# Reading a Helical Minibinder Against a Rap1a Immunity Protein Domain-Containing Protein

The target is a Rap1a immunity protein domain-containing protein from Gammaproteobacteria.

Target sequence: MNVRLLATTLVTLLLTLHATSAIALTMKQVSDICHSSSSECSDHPIIRAYVGGALDLLATLDERTDYLGKVYCKKPKELFDVPTIIRFMELRSEQYATDNAMLVLVRYLEEHGGCKP

Starting design, a 75-residue minibinder: SSETVKQIKKKVEYVKEAVKEVKNELEKKALYRGIFLFLIFAEMYQEQSKDPEEIKEIEKFIEELEELLEELEKM

The predicted pose of the binder on its target:
Amino acid sequence: MNVRLLATTLVTLLLTLHATSAIALTMKQVSDICHSSSSECSDHPIIRAYVGGALDLLATLDERTDYLGKVYCKKPKELFDVPTIIRFMELRSEQYATDNAMLVLVRYLEEHGGCKP
Amino acid sequence: SSETVKQIKKKVEYVKEAVKEVKNELEKKALYRGIFLFLIFAEMYQEQSKDPEEIKEIEKFIEELEELLEELEKM
Repeated sequence: MNVRLLATTLVTLLLTLHATSAIALTMKQVSDICHSSSSECSDHPIIRAYVGGALDLLATLDERTDYLGKVYCKKPKELFDVPTIIRFMELRSEQYATDNAMLVLVRYLEEHGGCKP
Repeated sequence: SSETVKQIKKKVEYVKEAVKEVKNELEKKALYRGIFLFLIFAEMYQEQSKDPEEIKEIEKFIEELEELLEELEKM
């Protein structure tokens, strides 16, 4: 095996490692999914499943730990109105276009979690 | 039985329909992540349950969610 073939393999592996990094969707990517449909973003079945799944994990973590303790002081199940959260995220999509969409979701919880008026 | 089991059932039905709406790789990625996180919730709720009928019902839903994740991987 020659040096150039080995070097090519290493470069490909490094690029693959960067491409396989597990990162959340950006708000732009969420917005792109919403705009691919004629229905409201808050009614988009894929966005509802994505946001709903993230909220389910947060409820799970909060039950096992006080993970949300500073931002969420209500029972998780009663607070999570998925369409309302999606509308909040959509209204801020241009402001946070390059941000992690889950951070925008967390901002909703910080503003509406009931810990501080 | 419980209100939580009813909500799990409704979400399983909802995500089944969402799989049919997938049109591209980004949508597949988003939906897979949503279903996977929901599956984790369902498994943890089942683990905490003391009601045998609830456990059986949730086990069926867990199997359905796992099948959906496999379906998405094959798209």

Every structure and every outcome below is computed; none of it has been measured in a laboratory.

## Round 1: M44L

The starting design is the first incumbent, meaning the best design so far. Its Met44, on the binder's second helix, lies against the target's Thr60 and Arg64. What happens when this flexible side chain becomes the branched, equally greasy leucine?

Prediction: M44L is about as good a predicted binder as the incumbent, which stays in place. Leu44 still rests against Thr60 and Arg64, and its backbone gains a hydrogen bond to Arg64. The likely reason for so little change is that one nonpolar side chain replaces another of similar size.

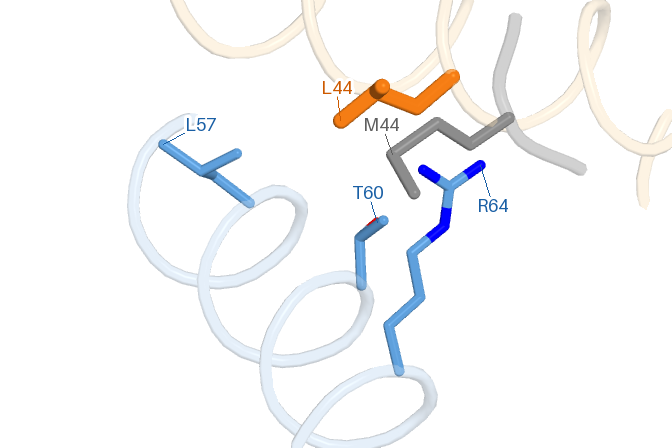
Close-up of M44L, with the old side chain in gray, the new one in orange, and the target's Leu57, Thr60 and Arg64 in blue. In every panel, a dashed line is a polar contact in that particular model; the text goes by what most predictions agree on, which may be fewer bonds.

## Round 2: L37M

Leu37 sits on the binder's second helix, against the target's Gly53, Ala54 and Leu57. Does a longer, unbranched methionine suit this surface more or less than leucine does?

Prediction: L37M is a far better predicted binder, and it becomes the new incumbent. Met37 keeps all three of the old contacts and also reaches the target's Tyr50. Nearby, the binder's Ile40 now touches Leu57. A longer nonpolar side chain probably covers more of this greasy patch.

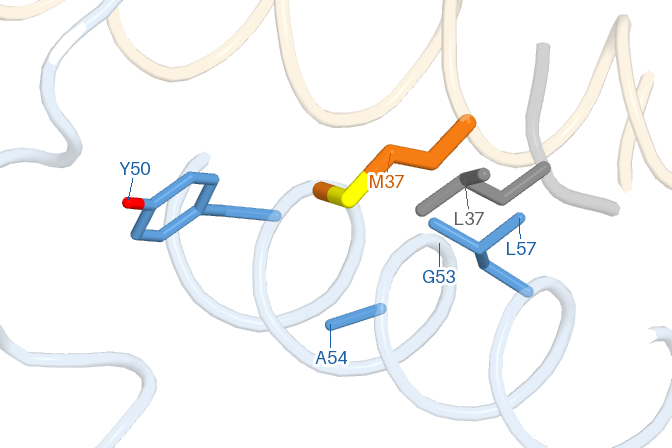
Close-up of L37M, with the target's Tyr50, Gly53, Ala54 and Leu57.

## Round 3: Q48N

With Met37 in place, attention moves toward the end of the second helix. Gln48 only grazes the target's Glu63 and Arg64. Asparagine has the same amide group on a shorter stem. Is the shorter reach a cost here?

Prediction: there is no real difference in predicted binding, so the incumbent stays. Asn48 forms a hydrogen bond to Glu63, but the binder's neighboring Glu47 loses its salt bridge with Arg64. One polar contact gained and one lost may roughly cancel out.

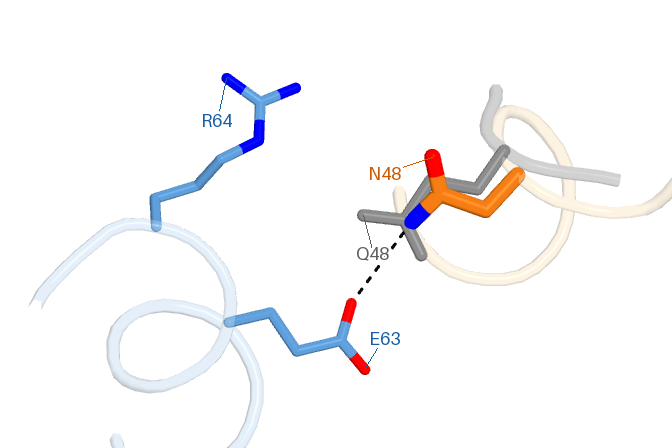
Close-up of Q48N, with the target's Glu63 and Arg64.

## Round 4: E21R

Glu21, near the end of the binder's first helix, leans on the target's Pro45. Arginine is longer and reverses the charge. Does the interface notice?

Prediction: E21R ranks level with the incumbent, which is kept. Arg21 makes only slight contact with Pro45 and Ile46. Since neither target residue carries a charge, the sign of the binder's charge probably matters little here.

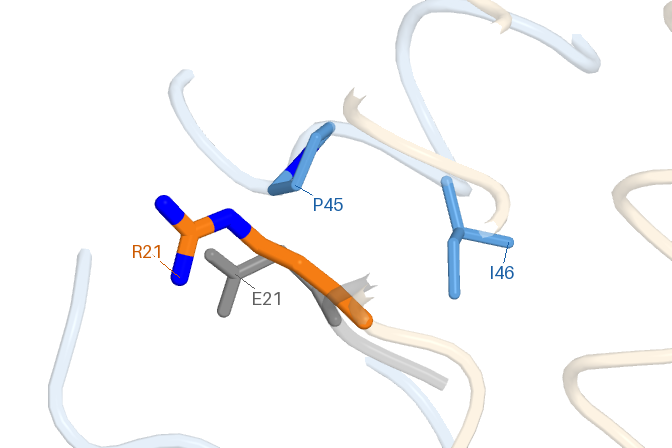
Close-up of E21R, with the target's Pro45 and Ile46.

## Round 5: F38L

Phe38 is next to the improved Met37 on the second helix, but it makes only light contact with the target's Gly53 and Asp56. Would a smaller leucine do the same job?

Prediction: F38L is a poorer predicted binder, and the incumbent holds. Leu38 touches the same two target residues just as lightly, while the binder's Ala30 picks up a contact with Tyr50. These contacts do not explain the drop. The loss of the bulky aromatic ring may matter in some way they do not show.

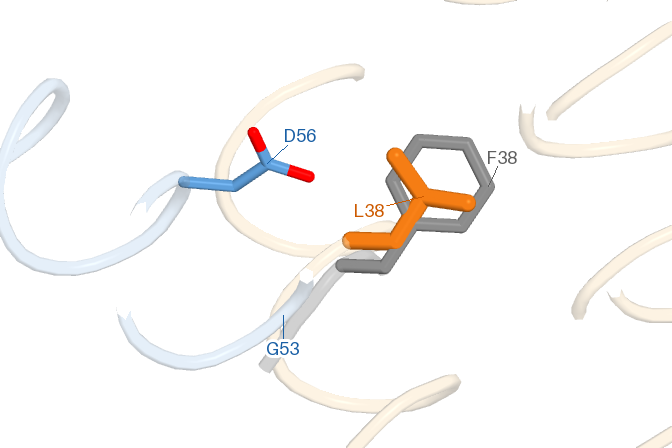
Close-up of F38L, with the target's Gly53 and Asp56.

## Round 6: F41Y

Phe41, on the second helix, rests against the target's Asp56. Tyrosine keeps the ring and adds a hydroxyl group. Does a polar tip help beside an acidic residue?

Prediction: the edit leaves predicted binding about where it was, and the incumbent remains. Tyr41 still lies against Asp56, with no hydrogen bond to show for the added hydroxyl. Elsewhere, the binder's Lys29 loses its contact with Leu25. Keeping the aromatic ring probably preserves most of what this position offers.

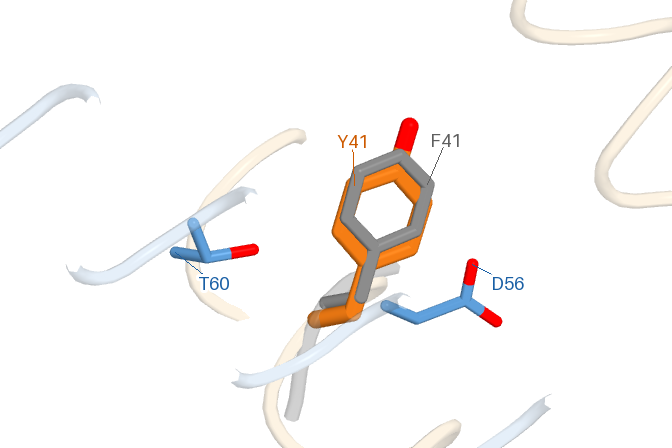
Close-up of F41Y, with the target's Asp56 and Thr60.

## Round 7: L26E

Leu26, near the start of the second helix, nestles among the target's Leu25, Gln29 and Ile33. Glutamate is a little longer and carries a negative charge. Can this pocket of contacts accommodate it?

Prediction: L26E is a far poorer predicted binder, so the incumbent is unchanged. Glu26 keeps only its contact with Ile33, and the binder's neighboring Glu27 loses its hydrogen bond to Ser36. A likely reason is that a negative charge gains nothing from nonpolar neighbors such as Leu25 and Ile33.

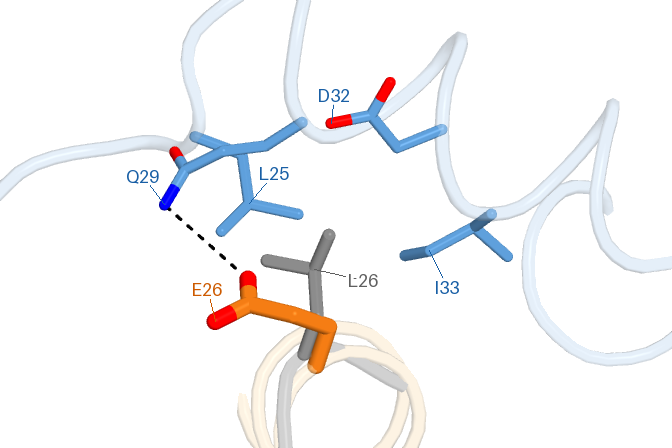
Close-up of L26E, with the target's Leu25, Gln29, Asp32 and Ile33.

## Round 8: V22W

Val22 lies in the loop between the binder's helices and just brushes the target's Ile46. Could a large, flat tryptophan turn that light touch into something more substantial?

Prediction: V22W is a poorer predicted binder, and the incumbent carries on. Despite its size, Trp22 touches Ile46 no more firmly than valine does. The binder's Ala30 gains a contact with Tyr50, which evidently does not make up the difference. The contacts leave the drop unexplained, though the extra bulk may be hard for the loop to place.

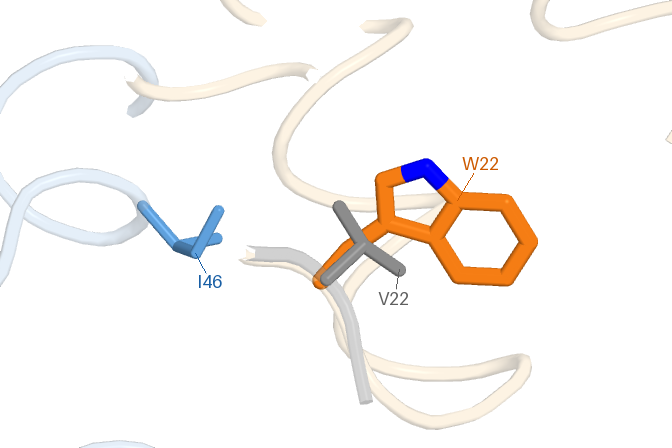
Close-up of V22W, with the target's Ile46.

## Round 9: I40R

Ile40, on the second helix, rests against the target's Leu57, a contact that appeared when Met37 came in. Arginine is longer and positively charged. What becomes of that contact?

Prediction: I40R is a poorer predicted binder, and the incumbent stays. Arg40 has only a faint contact with Leu57 and finds no acidic partner on the target. A charged side chain is probably a weak match for a purely greasy neighbor.

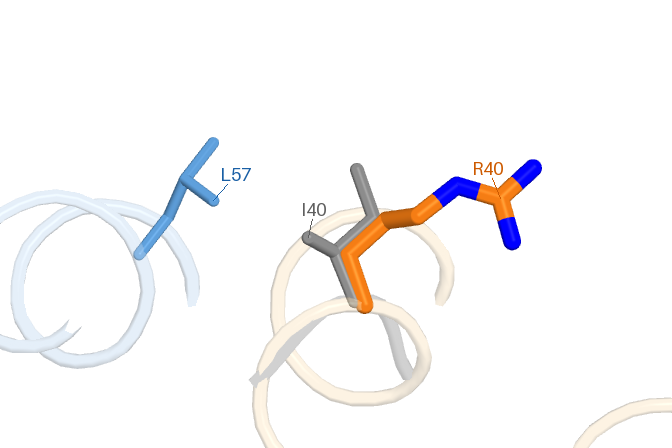
Close-up of I40R, with the target's Leu57.

## Round 10: Y14D

Tyr14, on the first helix, looks busy: it lies against the target's Pro45 and Arg48 and also makes a hydrogen bond to Arg48. Aspartate is much smaller and negatively charged. How much does the design depend on that tyrosine?

Prediction: very little, it seems, as Y14D is about equal to the incumbent, which is retained. Asp14 holds no lasting contact with the target, not even with the oppositely charged Arg48. The listed contacts would suggest a loss, so they do not explain this result. Tyr14 may contribute less to predicted binding than its contacts imply.

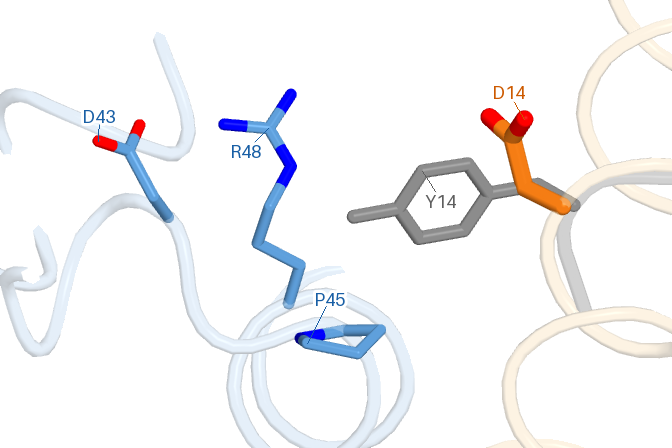
Close-up of Y14D, with the target's Asp43, Pro45 and Arg48.

## Round 11: R33Q

Arg33, on the second helix, lies against the target's Tyr50, and its side chain hydrogen-bonds to the backbone of Ser21 and Ile23. Glutamine is shorter and neutral but can still form hydrogen bonds. Is the positive charge worth having?

Prediction: R33Q is a better predicted binder and becomes the new incumbent, now carrying both L37M and R33Q. Gln33 keeps the contact with Tyr50 and the hydrogen bond to the backbone of Ile23, but not the one to Ser21. Fewer contacts cannot account for a gain. Perhaps a neutral side chain pays less than a charged one for leaving water.

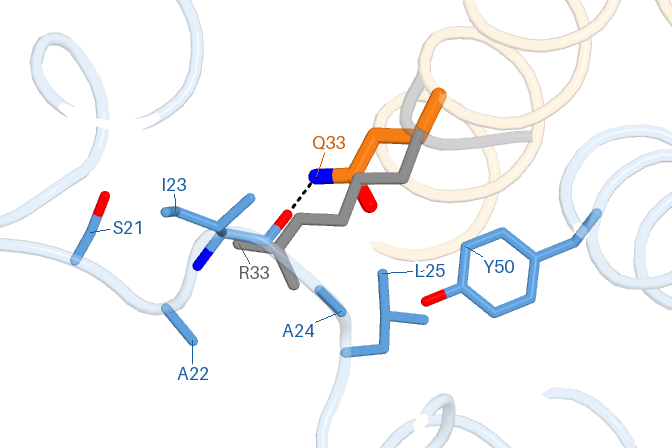
Close-up of R33Q, with the target's Ser21, Ala22, Ile23, Ala24, Leu25 and Tyr50.

## Round 12: G34W

Gly34 has no side chain beyond a hydrogen, and it sits on the second helix just within touch of the target's Ala49, Tyr50 and Gly53. Does tryptophan, the largest residue, find a use for this spot?

Prediction: G34W is a far poorer predicted binder, and the incumbent stands. The model does not settle on a reliable placement for Trp34, so no new contacts can be read from it. Size is the likely problem, since glycine already sits close to the target.

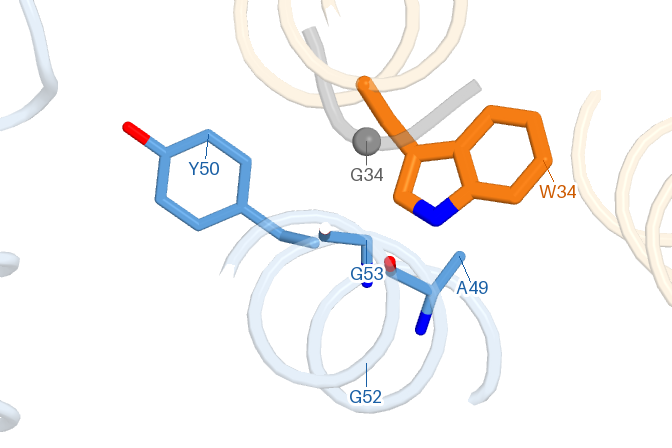
Close-up of G34W, with the target's Ala49, Tyr50, Gly52 and Gly53.

## Round 13: E27M

Glu27, on the second helix, rests against the target's Ile33 and Ile46 and hydrogen-bonds to Ser36. Methionine offers a greasy surface but gives up the charge. Which matters more?

Prediction: neither clearly wins, because E27M is on a par with the incumbent, which stays. Met27 keeps its contacts with both isoleucines but loses the hydrogen bond to Ser36. A better nonpolar match may offset the missing polar contact.

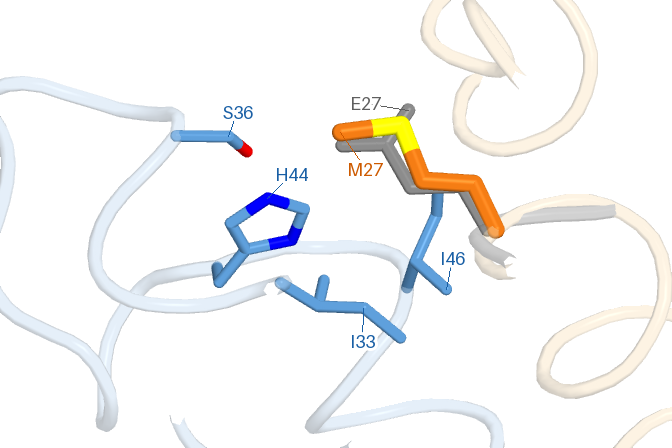
Close-up of E27M, with the target's Ile33, Ser36, His44 and Ile46.

## Round 14: Y45E

Tyr45, on the second helix, has no lasting contact with the target. Glutamate swaps its ring for a negative charge. Does that matter at a position the target hardly sees?

Prediction: Y45E is neither a better nor a poorer predicted binder to any clear degree, and the incumbent remains. Glu45 does come near the target's Glu63, which is also negative. Any repulsion between them is probably too mild to show.

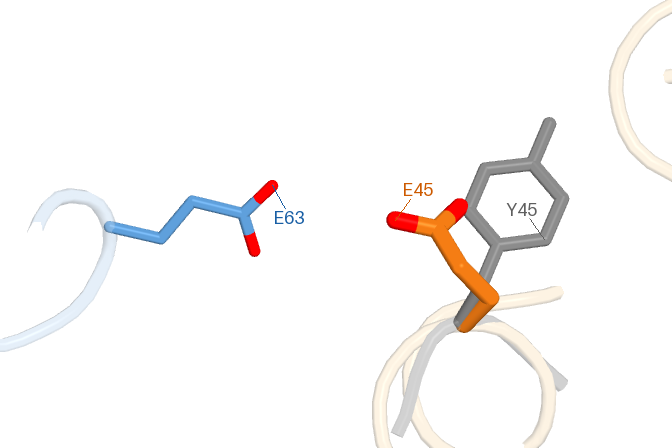
Close-up of Y45E, with the target's Glu63.

## Round 15: L31M

Leu31, on the second helix, lies against the target's Ile46. This is the same exchange as at position 37, leucine for methionine. Does it have the same effect here?

Prediction: it does not; L31M is about level with the incumbent, which is kept. Met31 holds on to Ile46 and adds a contact with Ala49. That small extra nonpolar contact is apparently not enough to change the ranking.

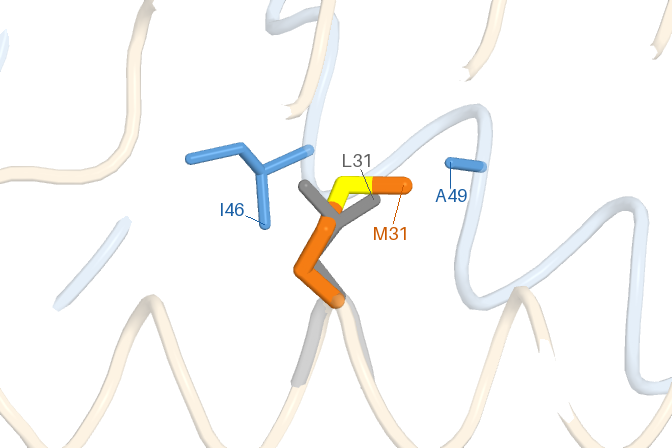
Close-up of L31M, with the target's Ile46 and Ala49.

## Round 16: L26N

Position 26 returns, with Leu26 again touching the target's Leu25, Gln29 and Ile33. Asparagine is polar, as glutamate is, but it is neutral. Does the missing charge make a difference?

Prediction: L26N is about as good a predicted binder as the incumbent, which stays. Asn26 gives up Leu25, keeps Gln29 and Ile33, and forms a hydrogen bond to Gln29. Beside the large drop for L26E, this suggests that charge, more than polarity, is the trouble here. The comparison is not perfectly clean, because L26E was tried before R33Q was in place.

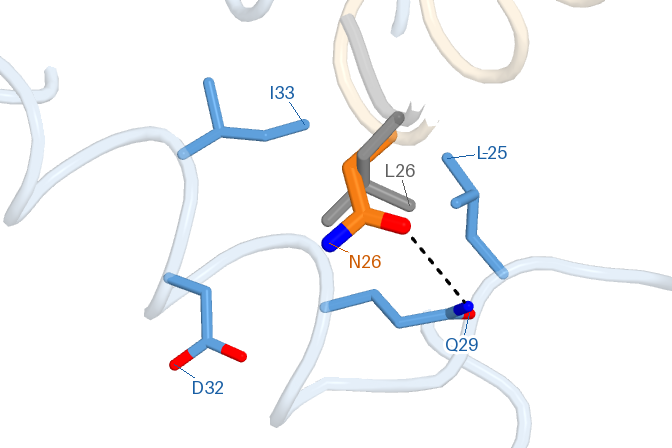
Close-up of L26N, with the target's Leu25, Gln29, Asp32 and Ile33.

## Round 17: Q48E

In the current incumbent, Gln48 makes a hydrogen bond to the target's Glu63. Glutamate is nearly the same size but negative, and the target offers both Glu63 and Arg64 nearby. Which neighbor dominates?

Prediction: the two seem to balance, as Q48E matches the incumbent without displacing it. Glu48 forms a salt bridge with Arg64 but also sits near the like-charged Glu63. Attraction to one and repulsion from the other may cancel.

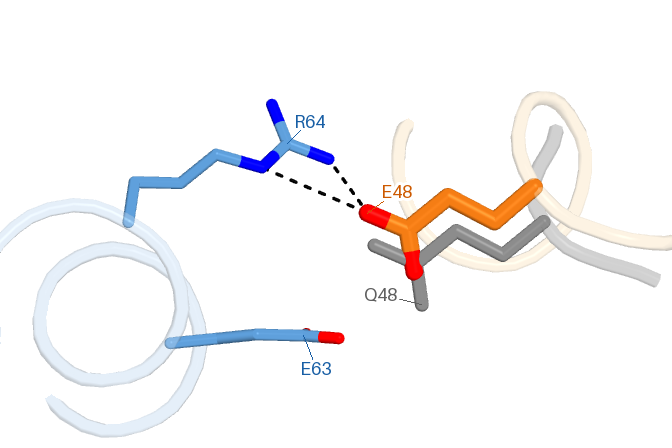
Close-up of Q48E, with the target's Glu63 and Arg64.

## Round 18: E21R

E21R comes up again, this time with Gln33 in the background. Glu21 still leans on the target's Pro45. Does the changed background alter the answer?

Prediction: the result is the same as before, with E21R about equal to the incumbent, which is not replaced. Arg21 again makes only slight contact with Pro45 and Ile46. Charge probably counts for little beside these two uncharged residues.

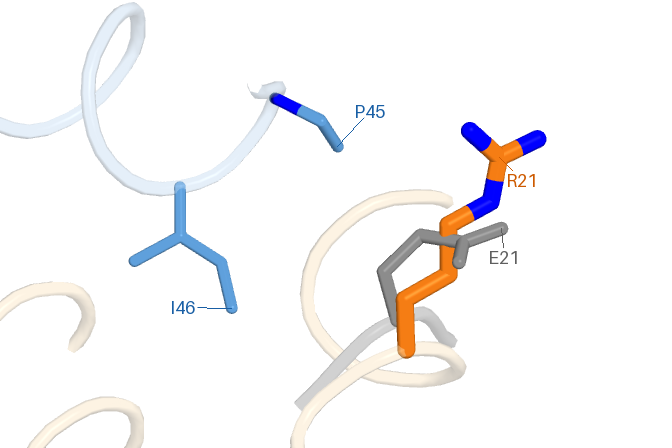
Close-up of E21R, with the target's Pro45 and Ile46.

## The final design

The best design overall is the incumbent from round 11, which carries L37M and R33Q. It is a far better predicted binder than the starting design.

Final design: SSETVKQIKKKVEYVKEAVKEVKNELEKKALYQGIFMFLIFAEMYQEQSKDPEEIKEIEKFIEELEELLEELEKM

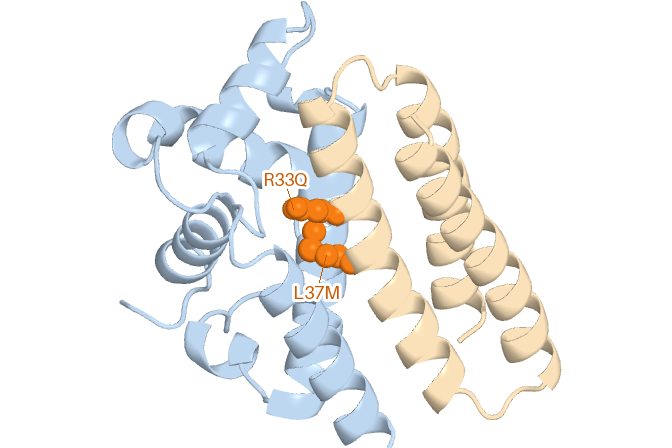
The whole final complex, with the target in pale blue, the binder in pale orange, and the side chains that differ from the start shown as orange spheres.

## What this target wants from a binder

The predictions favor a binder whose second helix does most of the work. At its center, position 37 favors a long, flexible, nonpolar side chain: methionine reaches Tyr50, Gly53, Ala54 and Leu57, and outranks leucine by a wide margin. One turn on, position 40 favors a greasy residue against Leu57 over a positive charge.

Position 33 favors neutral, polar glutamine over arginine, even though arginine makes one more hydrogen bond. At position 26, leucine and asparagine are predicted to serve about equally well, while glutamate is strongly disfavored, so a negative charge is best avoided there.

Bulk needs care. Tryptophan is strongly disfavored in place of Gly34, where the helix runs close to the target, and disfavored to a lesser degree in place of Val22 in the loop. Position 38 favors phenylalanine over leucine, for reasons the contacts do not reveal.

Other positions are forgiving of the edits tried: 14, 21, 27, 31, 41, 44, 45 and 48 all accept a change with little predicted effect. Several of them touch the target, which is a lesson in itself: a visible contact is not always one that the predicted ranking depends on. The binder's Lys11, which forms a salt bridge with Asp56, and its Ala18 and Lys23 also meet the target, but they were never varied, so their importance remains open.